# Side-chain replacements in a nanobody directed at CsiE

The site considered here on CsiE, a stationary phase inducible protein of Enterobacteriaceae, poses a problem of mixed chemistry. A helix and the loop leading into it present acidic side chains beside exposed aliphatic ones, so a binder has to cover the nonpolar surface without leaving carboxylates cut off from water or a polar partner.

Target sequence: MMPTLAPPSVLSAPQRRCQILLTLFQPGLTATTATFSELNGVDDDIASLDISETGREILRYHQLTLTTGYDGSYRVEGTVLNQRLCLFHWLRRGFRLCPSFITSHFTPALKSELKQRGIARNFYDVPIYKR

Starting nanobody (VHH) sequence: EVQLLESGGGEVQPGGSLRLSCAASGFTFSSNNMSWYRQAPGKQREWVSTINPDGRTGYAESVKGRFTISRDNAKNTLYLQMSSLRAEDTAVYYCAKRKNPHRVTPSESDKYWGQGTLVTVKP

Modelled complex:
């Protein structure tokens, strides 16, 4: 379950993409363009381009494909290993770009679900602390 | 003096096709994101599609697979190819450009709008 955020007035494009990607890895969440417009405090035109750029980045660097279902929801397709590597990379970036978002949205239930699936055992164990 | 002038609207049967055009002037067209919006009777204006300078596109779920946004930077013209039209696509269609590309917060006052072109899909 993802809490409703008041729209921040000054998220940068990298911060918006970080929040998009971390949200896409939340289990059980159905996310559409409108979801990300609300999350990031932007109109749908901006959200659509942020999503497209997120998809381009994860394809290029992680061999993951961002696809859309019939209901308009987004999902990440690719191997579990590549999804795990992508999440670790973006959690590392997120501690610099969106630290409040990580702490407020990385709930105990989400951490437990990601740990069971081997994607992120504990976000405090993300390699960003070992740079 | 940004000006956006839509054309190509009209009446069409369900399942039909239409191509909308937006002639743009007063700014560097090729370096700007361009969008289509629509407003059906009694509803709020809603986003339809966006294209960036690099040609990447986004679509509202309700039109994905049926509508194609494109641009011709040499002619300063934005297009919307609509196919498989349905009654719920009946609306006034607007071309739009954000006034400040670095301001991303929602506001209708942060966009330039065209006058609109009416698309009617007959029942």
């Amino acid at each position: 379950m993802m809490p409703t955020l008041a729209p921040p007035s000054v998220l940068s494009a990298p911060q918006r993409r970080c929040q998009i990607l971390l949200t896409l890895f939340q289990p059980g969440l159905t996310a559409t363009t409108a979801t990300f417009s609300e999350l990031n405090g932007v109109d749908d035109d901006i959200a659509s381009l942020d999503i497209s750029e997120t998809g381009r980045e994860i394809l290029r660097y992680h061999q993951l494909t961002l696809t859309t279902g019939y209901d308009g929801s987004y999902r990440v397709e690719g191997t579990v290993l590549n999804q795990r590597l992508c999440l670790f990379h973006w959690l590392r970036r997120g501690f610099r770009l969106c630290p409040s978002f990580i702490t407020s949205h990385f709930t105990p239930a989400l951490k437990s679900e990601l740990k069971q699936r081997g994607i992120a055992r504990n976000f405090y164990d993300v390699p960003i602390y070992k740079r | 003096e940004v000006q956006l002038l839509e054309s190509g609207g009209g009446e069409v049967q369900p399942g039909g096709s239409l191509r909308l055009s937006c002639a743009a002037s007063g700014f560097t067209f090729s370096s700007n994101n361009m969008s289509w919006y629509r407003q059906a009777p009694g509803k709020q204006r809603e986003w339809v599609s966006t294209i960036n300078p690099d040609g990447r596109t986004g679509y509202a779920e309700s039109v994905k697979g049926r509508f194609t946004i494109s641009r011709d930077n040499a002619k300063n013209t934005l297009y919307l190819q609509m196919s498989s039209l349905r009654a719920e696509d009946t609306a006034v269609y607007y071309c739009a450009k954000r006034k400040n590309p670095h301001r991303v917060t929602p506001s209708e006052s942060d966009k330039y709008w065209g006058q609109g072109t009416l698309v009617t899909v007959k029942p």

All structures and outcomes below are computational predictions, untested by experiment. Each candidate is made from, and compared with, the best design so far, called the incumbent. Residues are numbered sequentially along each chain, not by an antibody scheme.

## 1. G58Y

Binder G58, in CDR2, only grazes target S48. For the G58Y variant, predicted affinity relative to the starting design falls steeply. The candidate has no reliable placement on the target, possibly because a phenol ring cannot fit where glycine lets the helix approach.

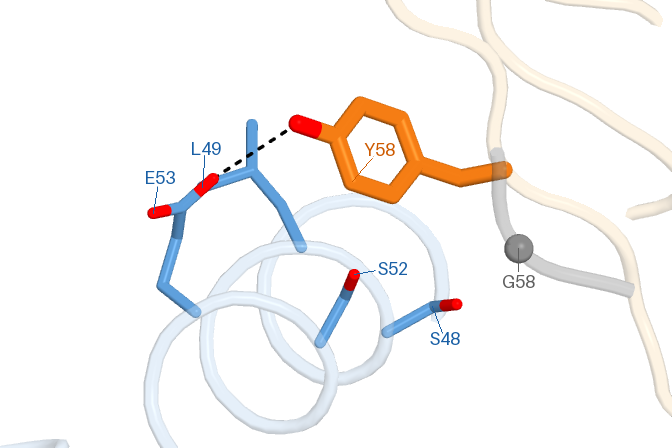
G58Y is shown with the old residue in gray, the new side chain in orange, and target S48, L49, S52 and E53 in blue. Here and below, any dashes link polar atoms that lie close in one sampled model; the text counts only contacts that most of the models share.

## 2. S35R

Binder S35, in CDR1, makes marginal contact with target D45. Due to S35R, the modelled interaction is severely undermined, and no bound arrangement is well defined. Arginine complements aspartate in charge, but it probably lacks room here, where binder R98 already pairs with target D45.

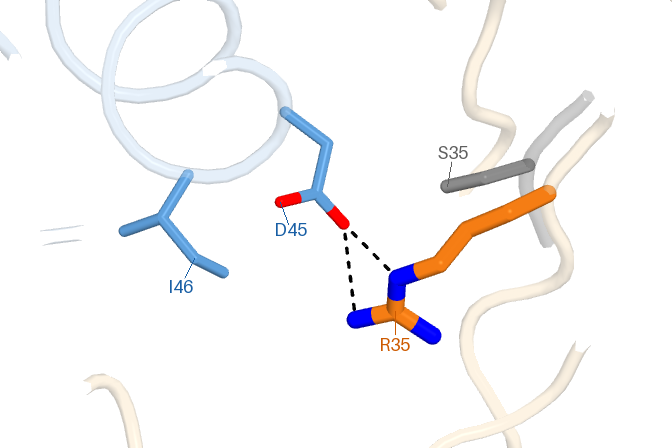
S35R is shown beside target D45 and I46.

## 3. T50R/R56S

In CDR2, binder T50 rests against target D45 and L49. Binder R56 forms a salt bridge with target E53 and lies against the like-charged target R56. The T50R/R56S replacement is predicted to compromise affinity heavily. The complex is too uncertain for new contacts to be read, and this candidate cannot separate crowding at position 50 from lost contact at position 56.

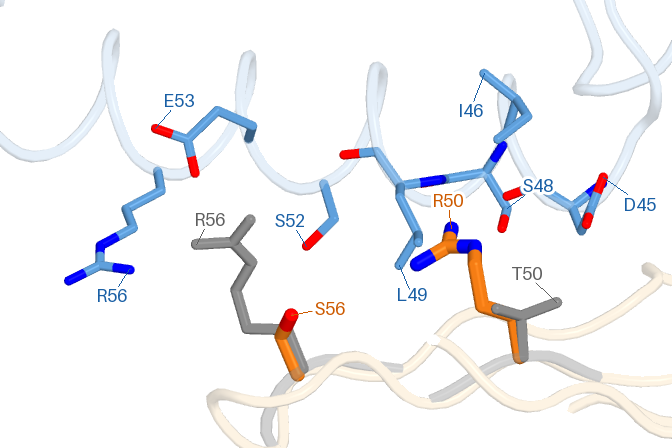
T50R/R56S is overlaid on the incumbent's pose, with target D45, I46, S48, L49, S52, E53 and R56.

## 4. N33W

Binder N33, in CDR1, brushes target L49. Against the incumbent, the N33W variant loses on predicted affinity by a wide margin. It adopts no dependable binding mode, which suggests that the indole is too large for this position despite the nonpolar surface nearby.

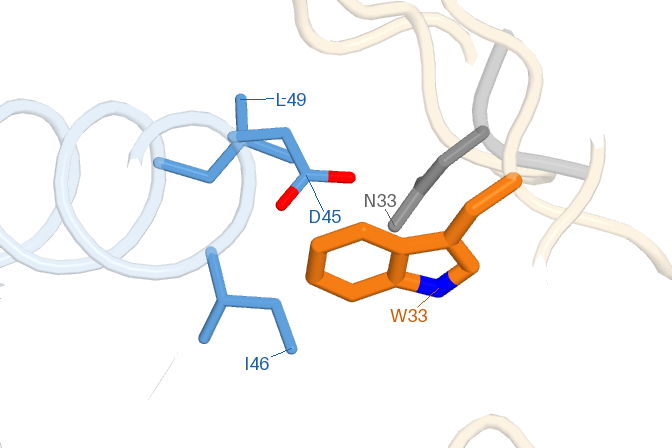
N33W is shown with target D45, I46 and L49.

## 5. S35D/V104I

Binder S35 lies just within reach of target D45, while V104, in CDR3, nestles against target R16, V42 and I46. Introduced into the incumbent, S35D/V104I produces a large loss in computed binding, with no trustworthy geometry for the complex. Repulsion between the new aspartate and target D45 is plausible, although the extra bulk of isoleucine may also contribute.

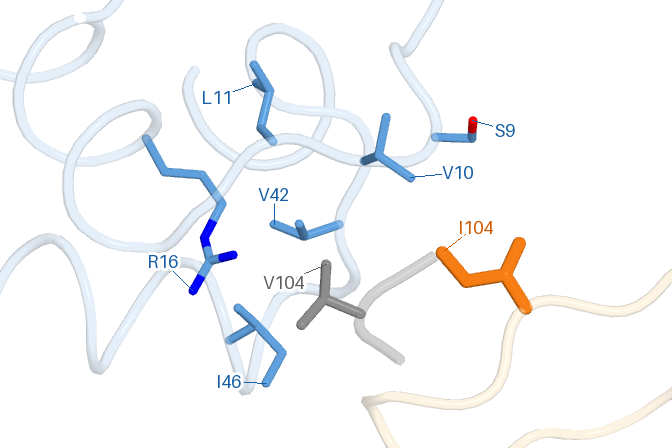
V104I is overlaid on the incumbent's pose, with target S9, V10, L11, R16, V42 and I46.

## 6. R56S

Binder R56, which pairs with target E53 and leans on target R56, is now replaced alone. The net prediction for R56S is much poorer binding, and the binder's position becomes uncertain. Serine removes the like-charge contact, but it also gives up the salt bridge and is probably too short to cover the helix.

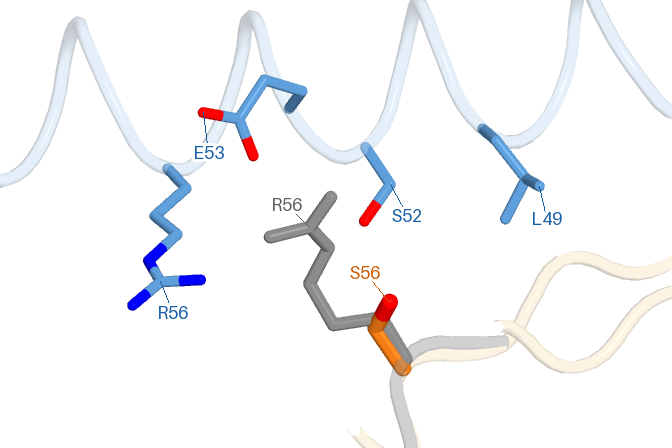
R56S is overlaid on the incumbent's pose, with target L49, S52, E53 and R56.

## 7. R56L/T105R

This candidate replaces the same binder arginine together with T105, a CDR3 residue that skims target G41 and D43. For the R56L/T105R variant, predicted affinity rises sharply, and it becomes the incumbent.

Binder L56 lies against target L49, S52 and E53, and R105 reaches target V10. Binder T57 gains a backbone hydrogen bond to target S52, while binder P106 loses contact with target G41. Leucine plausibly covers the helix without bringing positive charges together, and arginine extends the reach of CDR3, but the gain cannot be apportioned between them.

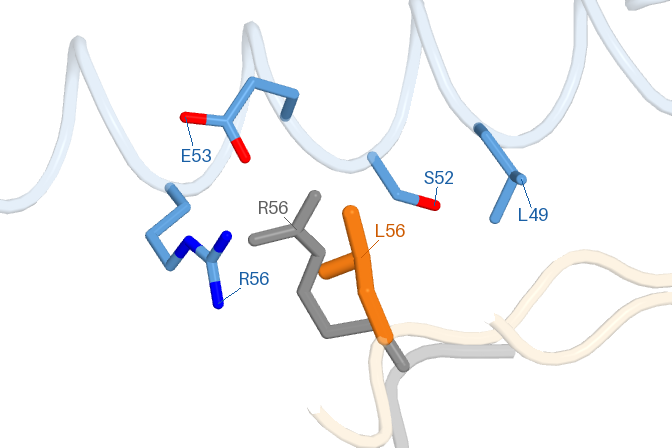
R56L is shown with target L49, S52, E53 and R56.

## 8. R105T/P106A

In the new incumbent, binder R105 contacts target V10, and P106 sits against target V42 and D43. Due to R105T/P106A, the predicted interaction is greatly weakened. T105 makes only glancing contact with target G41 and D43, while A106 forms a backbone hydrogen bond to D43. Either the lost reach of arginine or the lost rigidity of proline could explain this result taken alone.

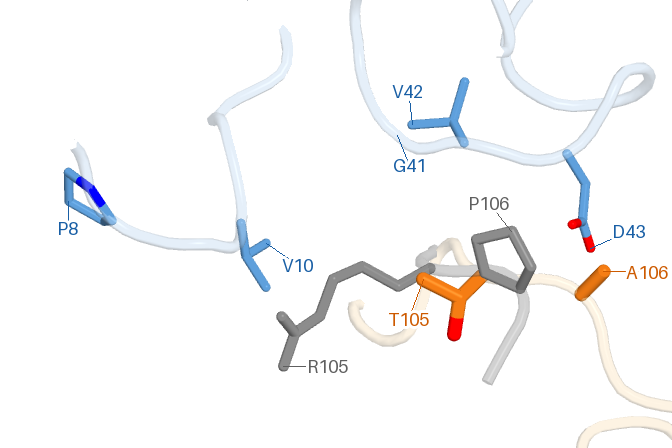
R105T/P106A is shown with target P8, V10, G41, V42 and D43.

## 9. N33F

Binder N33 still makes only slight contact with target L49. The N33F replacement strongly compromises modelled affinity. The ring does meet target I46 and L49, but the binder shifts on the target and its N52 loses contact with L49. The added nonpolar contact appears to come at the expense of the surrounding fit.

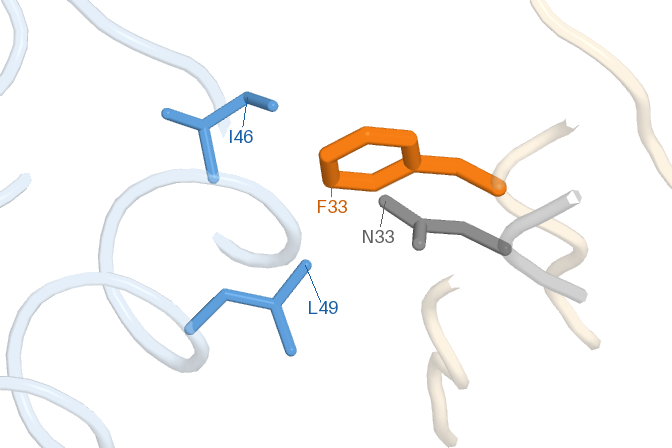
N33F is shown with target I46 and L49.

## 10. N33Y

Tyrosine next takes the place of the same asparagine at the edge of target L49. Against the incumbent, N33Y loses on predicted affinity, though less heavily than N33F. Y33 likewise contacts target I46 and L49, and binder N52 again parts from L49. An aromatic ring here seems to compete with CDR2 for that leucine. The contacts do not explain why tyrosine costs less.

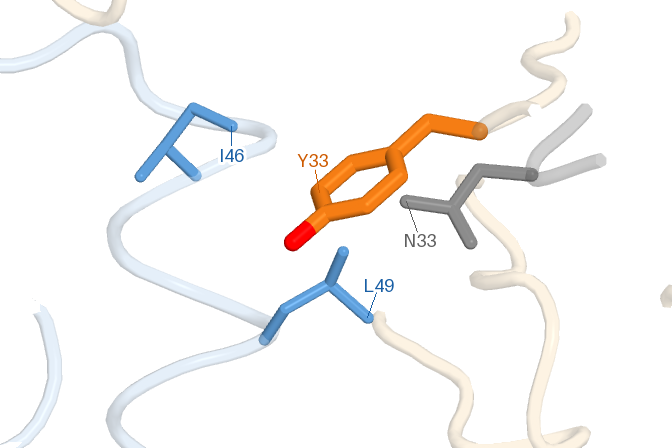
N33Y is shown with target I46 and L49.

## 11. P106A

Binder P106, resting on target V42 and D43, is replaced with R105 left in place. Introduced into the incumbent, P106A produces a gain in predicted binding and is carried forward.

A106 forms a backbone hydrogen bond to target D43, and the backbones of binder V104 and target D43 also pair. Binder R105 now lies against target G41 and hydrogen-bonds to its backbone. Alanine has the amide hydrogen that proline lacks and allows a wider range of backbone angles, which probably lets CDR3 settle along the target loop. The loss in candidate 8 therefore points to R105T.

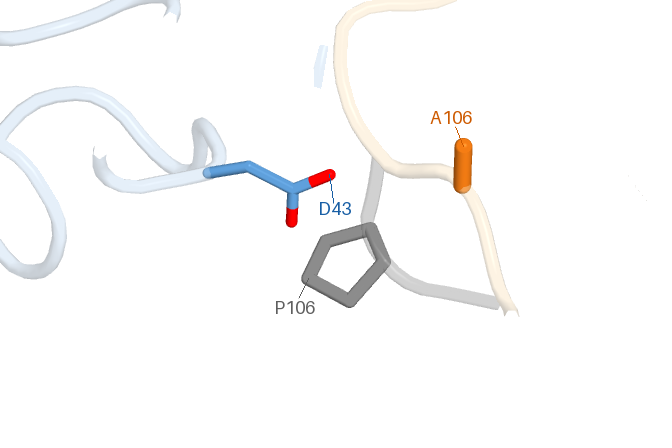
P106A is shown beside target D43, with the earlier binder overlaid on the candidate's pose.

## 12. T50Y/T57I

Binder T50 contacts target D45 and L49, and T57 makes a backbone hydrogen bond to target S52. The net prediction for T50Y/T57I is far poorer binding. Y50 and I57 retain those same interactions, so the contacts leave the loss unexplained. Strain from the larger residue at position 50 is possible, but neither replacement is tested alone.

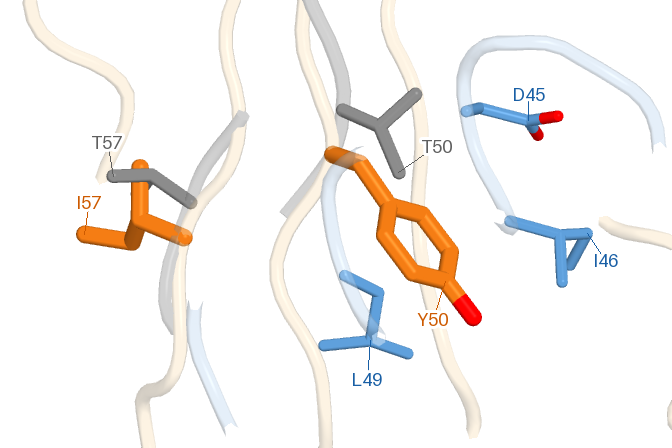
T50Y/T57I is shown with target D45, I46 and L49.

## 13. R105S

Binder R105 hydrogen-bonds to the backbone of target G41 and stretches over G41, V42 and D43. For the R105S variant, computed affinity falls far below that of the incumbent.

S105 scarcely reaches target D43, and binder V104 loses contact with target I46. A salt bridge gained between binder K111 and target D43 does not compensate. Together with the threonine result, this suggests that the length and hydrogen-bonding tip of arginine help to seat CDR3.

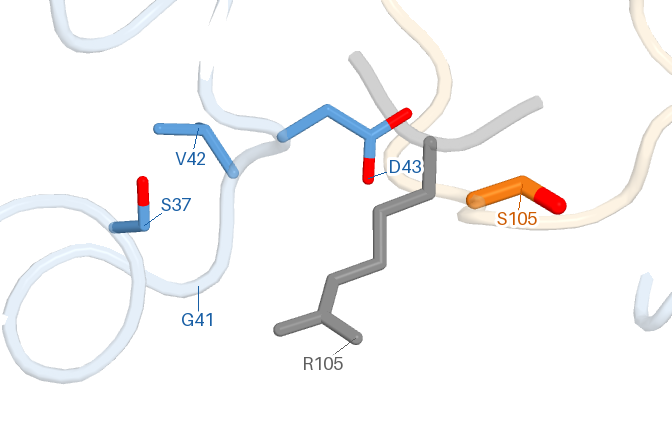
R105S is shown with target S37, G41, V42 and D43.

## 14. R98W

Binder R98, in CDR3, forms salt bridges with target D43 and D45 and lies against I46. Due to R98W, the predicted interaction is badly undermined, and no credible complex emerges. Tryptophan offers nonpolar surface but no positive charge, so it probably leaves these aspartates poorly compensated, and its rigid ring may also fit badly.

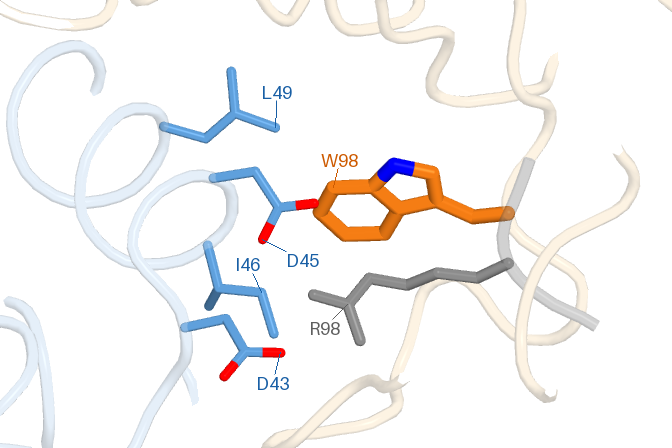
R98W is shown with target D43, D45, I46 and L49.

## 15. S31D/N52S

Binder S31, in CDR1, has no persistent contact with the target, whereas N52, in CDR2, touches target L49. The S31D/N52S replacement boosts predicted affinity, and both changes are kept.

D31 likewise finds no lasting partner, binder S52 maintains the contact with target L49, and binder D54 gains a salt bridge to target R56. The smaller residue at position 52 may let CDR2 adjust toward that arginine, although the contribution of each replacement is unresolved.

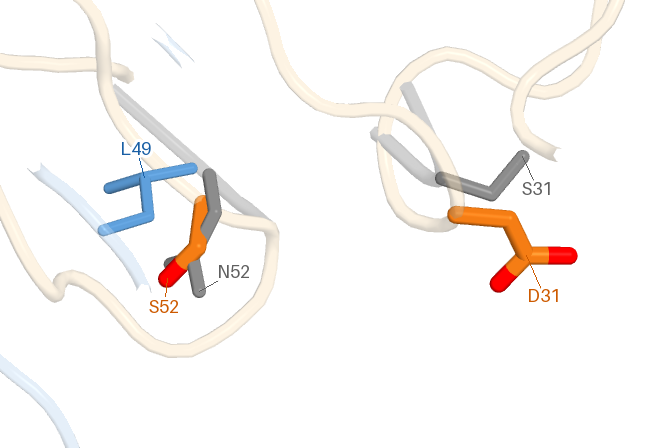
S31D/N52S is shown with target L49.

## The resulting design and the preferences of the site

Candidate 15 ranks highest in the series, with predicted binding far better than that of the starting design. It carries S31D/N52S/R56L/T105R/P106A.

Final sequence: EVQLLESGGGEVQPGGSLRLSCAASGFTFSDNNMSWYRQAPGKQREWVSTISPDGLTGYAESVKGRFTISRDNAKNTLYLQMSSLRAEDTAVYYCAKRKNPHRVRASESDKYWGQGTLVTVKP

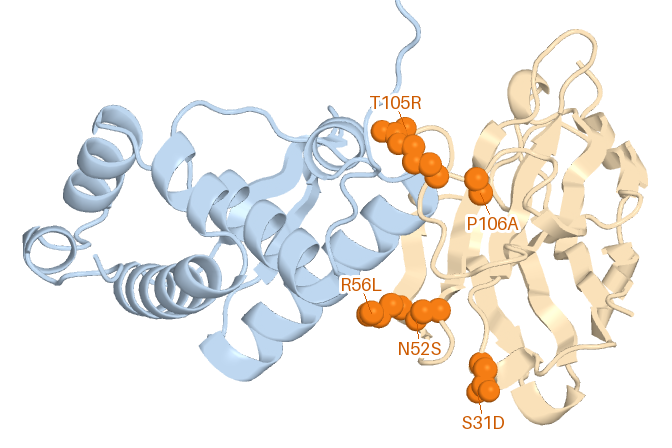
The whole final complex is shown with the target in pale blue, the binder in pale orange, and side chains that differ from the start as orange spheres.

At the acidic end of the site, the predictions favor arginine at binder position 98, pairing with target D43 and D45. They also favor a CDR3 that follows the target loop: V104 against target V42 and I46, the long R105 reaching the backbone of target G41, and alanine over proline at 106, with backbone hydrogen bonds from positions 104 and 106 to target D43.

Along the helix, the favored design surrounds target L49 with the compact binder residues N33, T50 and S52, while framework W47 covers target D44, D45 and S48. Binder L56 supplies an uncharged surface, T57 makes a backbone hydrogen bond to target S52, and D54 offers a negative charge to target R56. At the margin, framework E61 touches target G72, and K64 hydrogen-bonds to target Y74. Support for binder D31, S52 and L56 comes only from paired replacements.

The predictions disfavor aromatic rings at binder positions 33, 58 and 98, arginine at 35, serine at 56, and short side chains at 105. Aspartate at 35 and bulky residues at 50 are also suspect, though seen only in combination. Overall, they favor small residues where the helix comes close, charges placed where they can reach a partner without crowding, and a backbone free to hydrogen-bond with the target loop.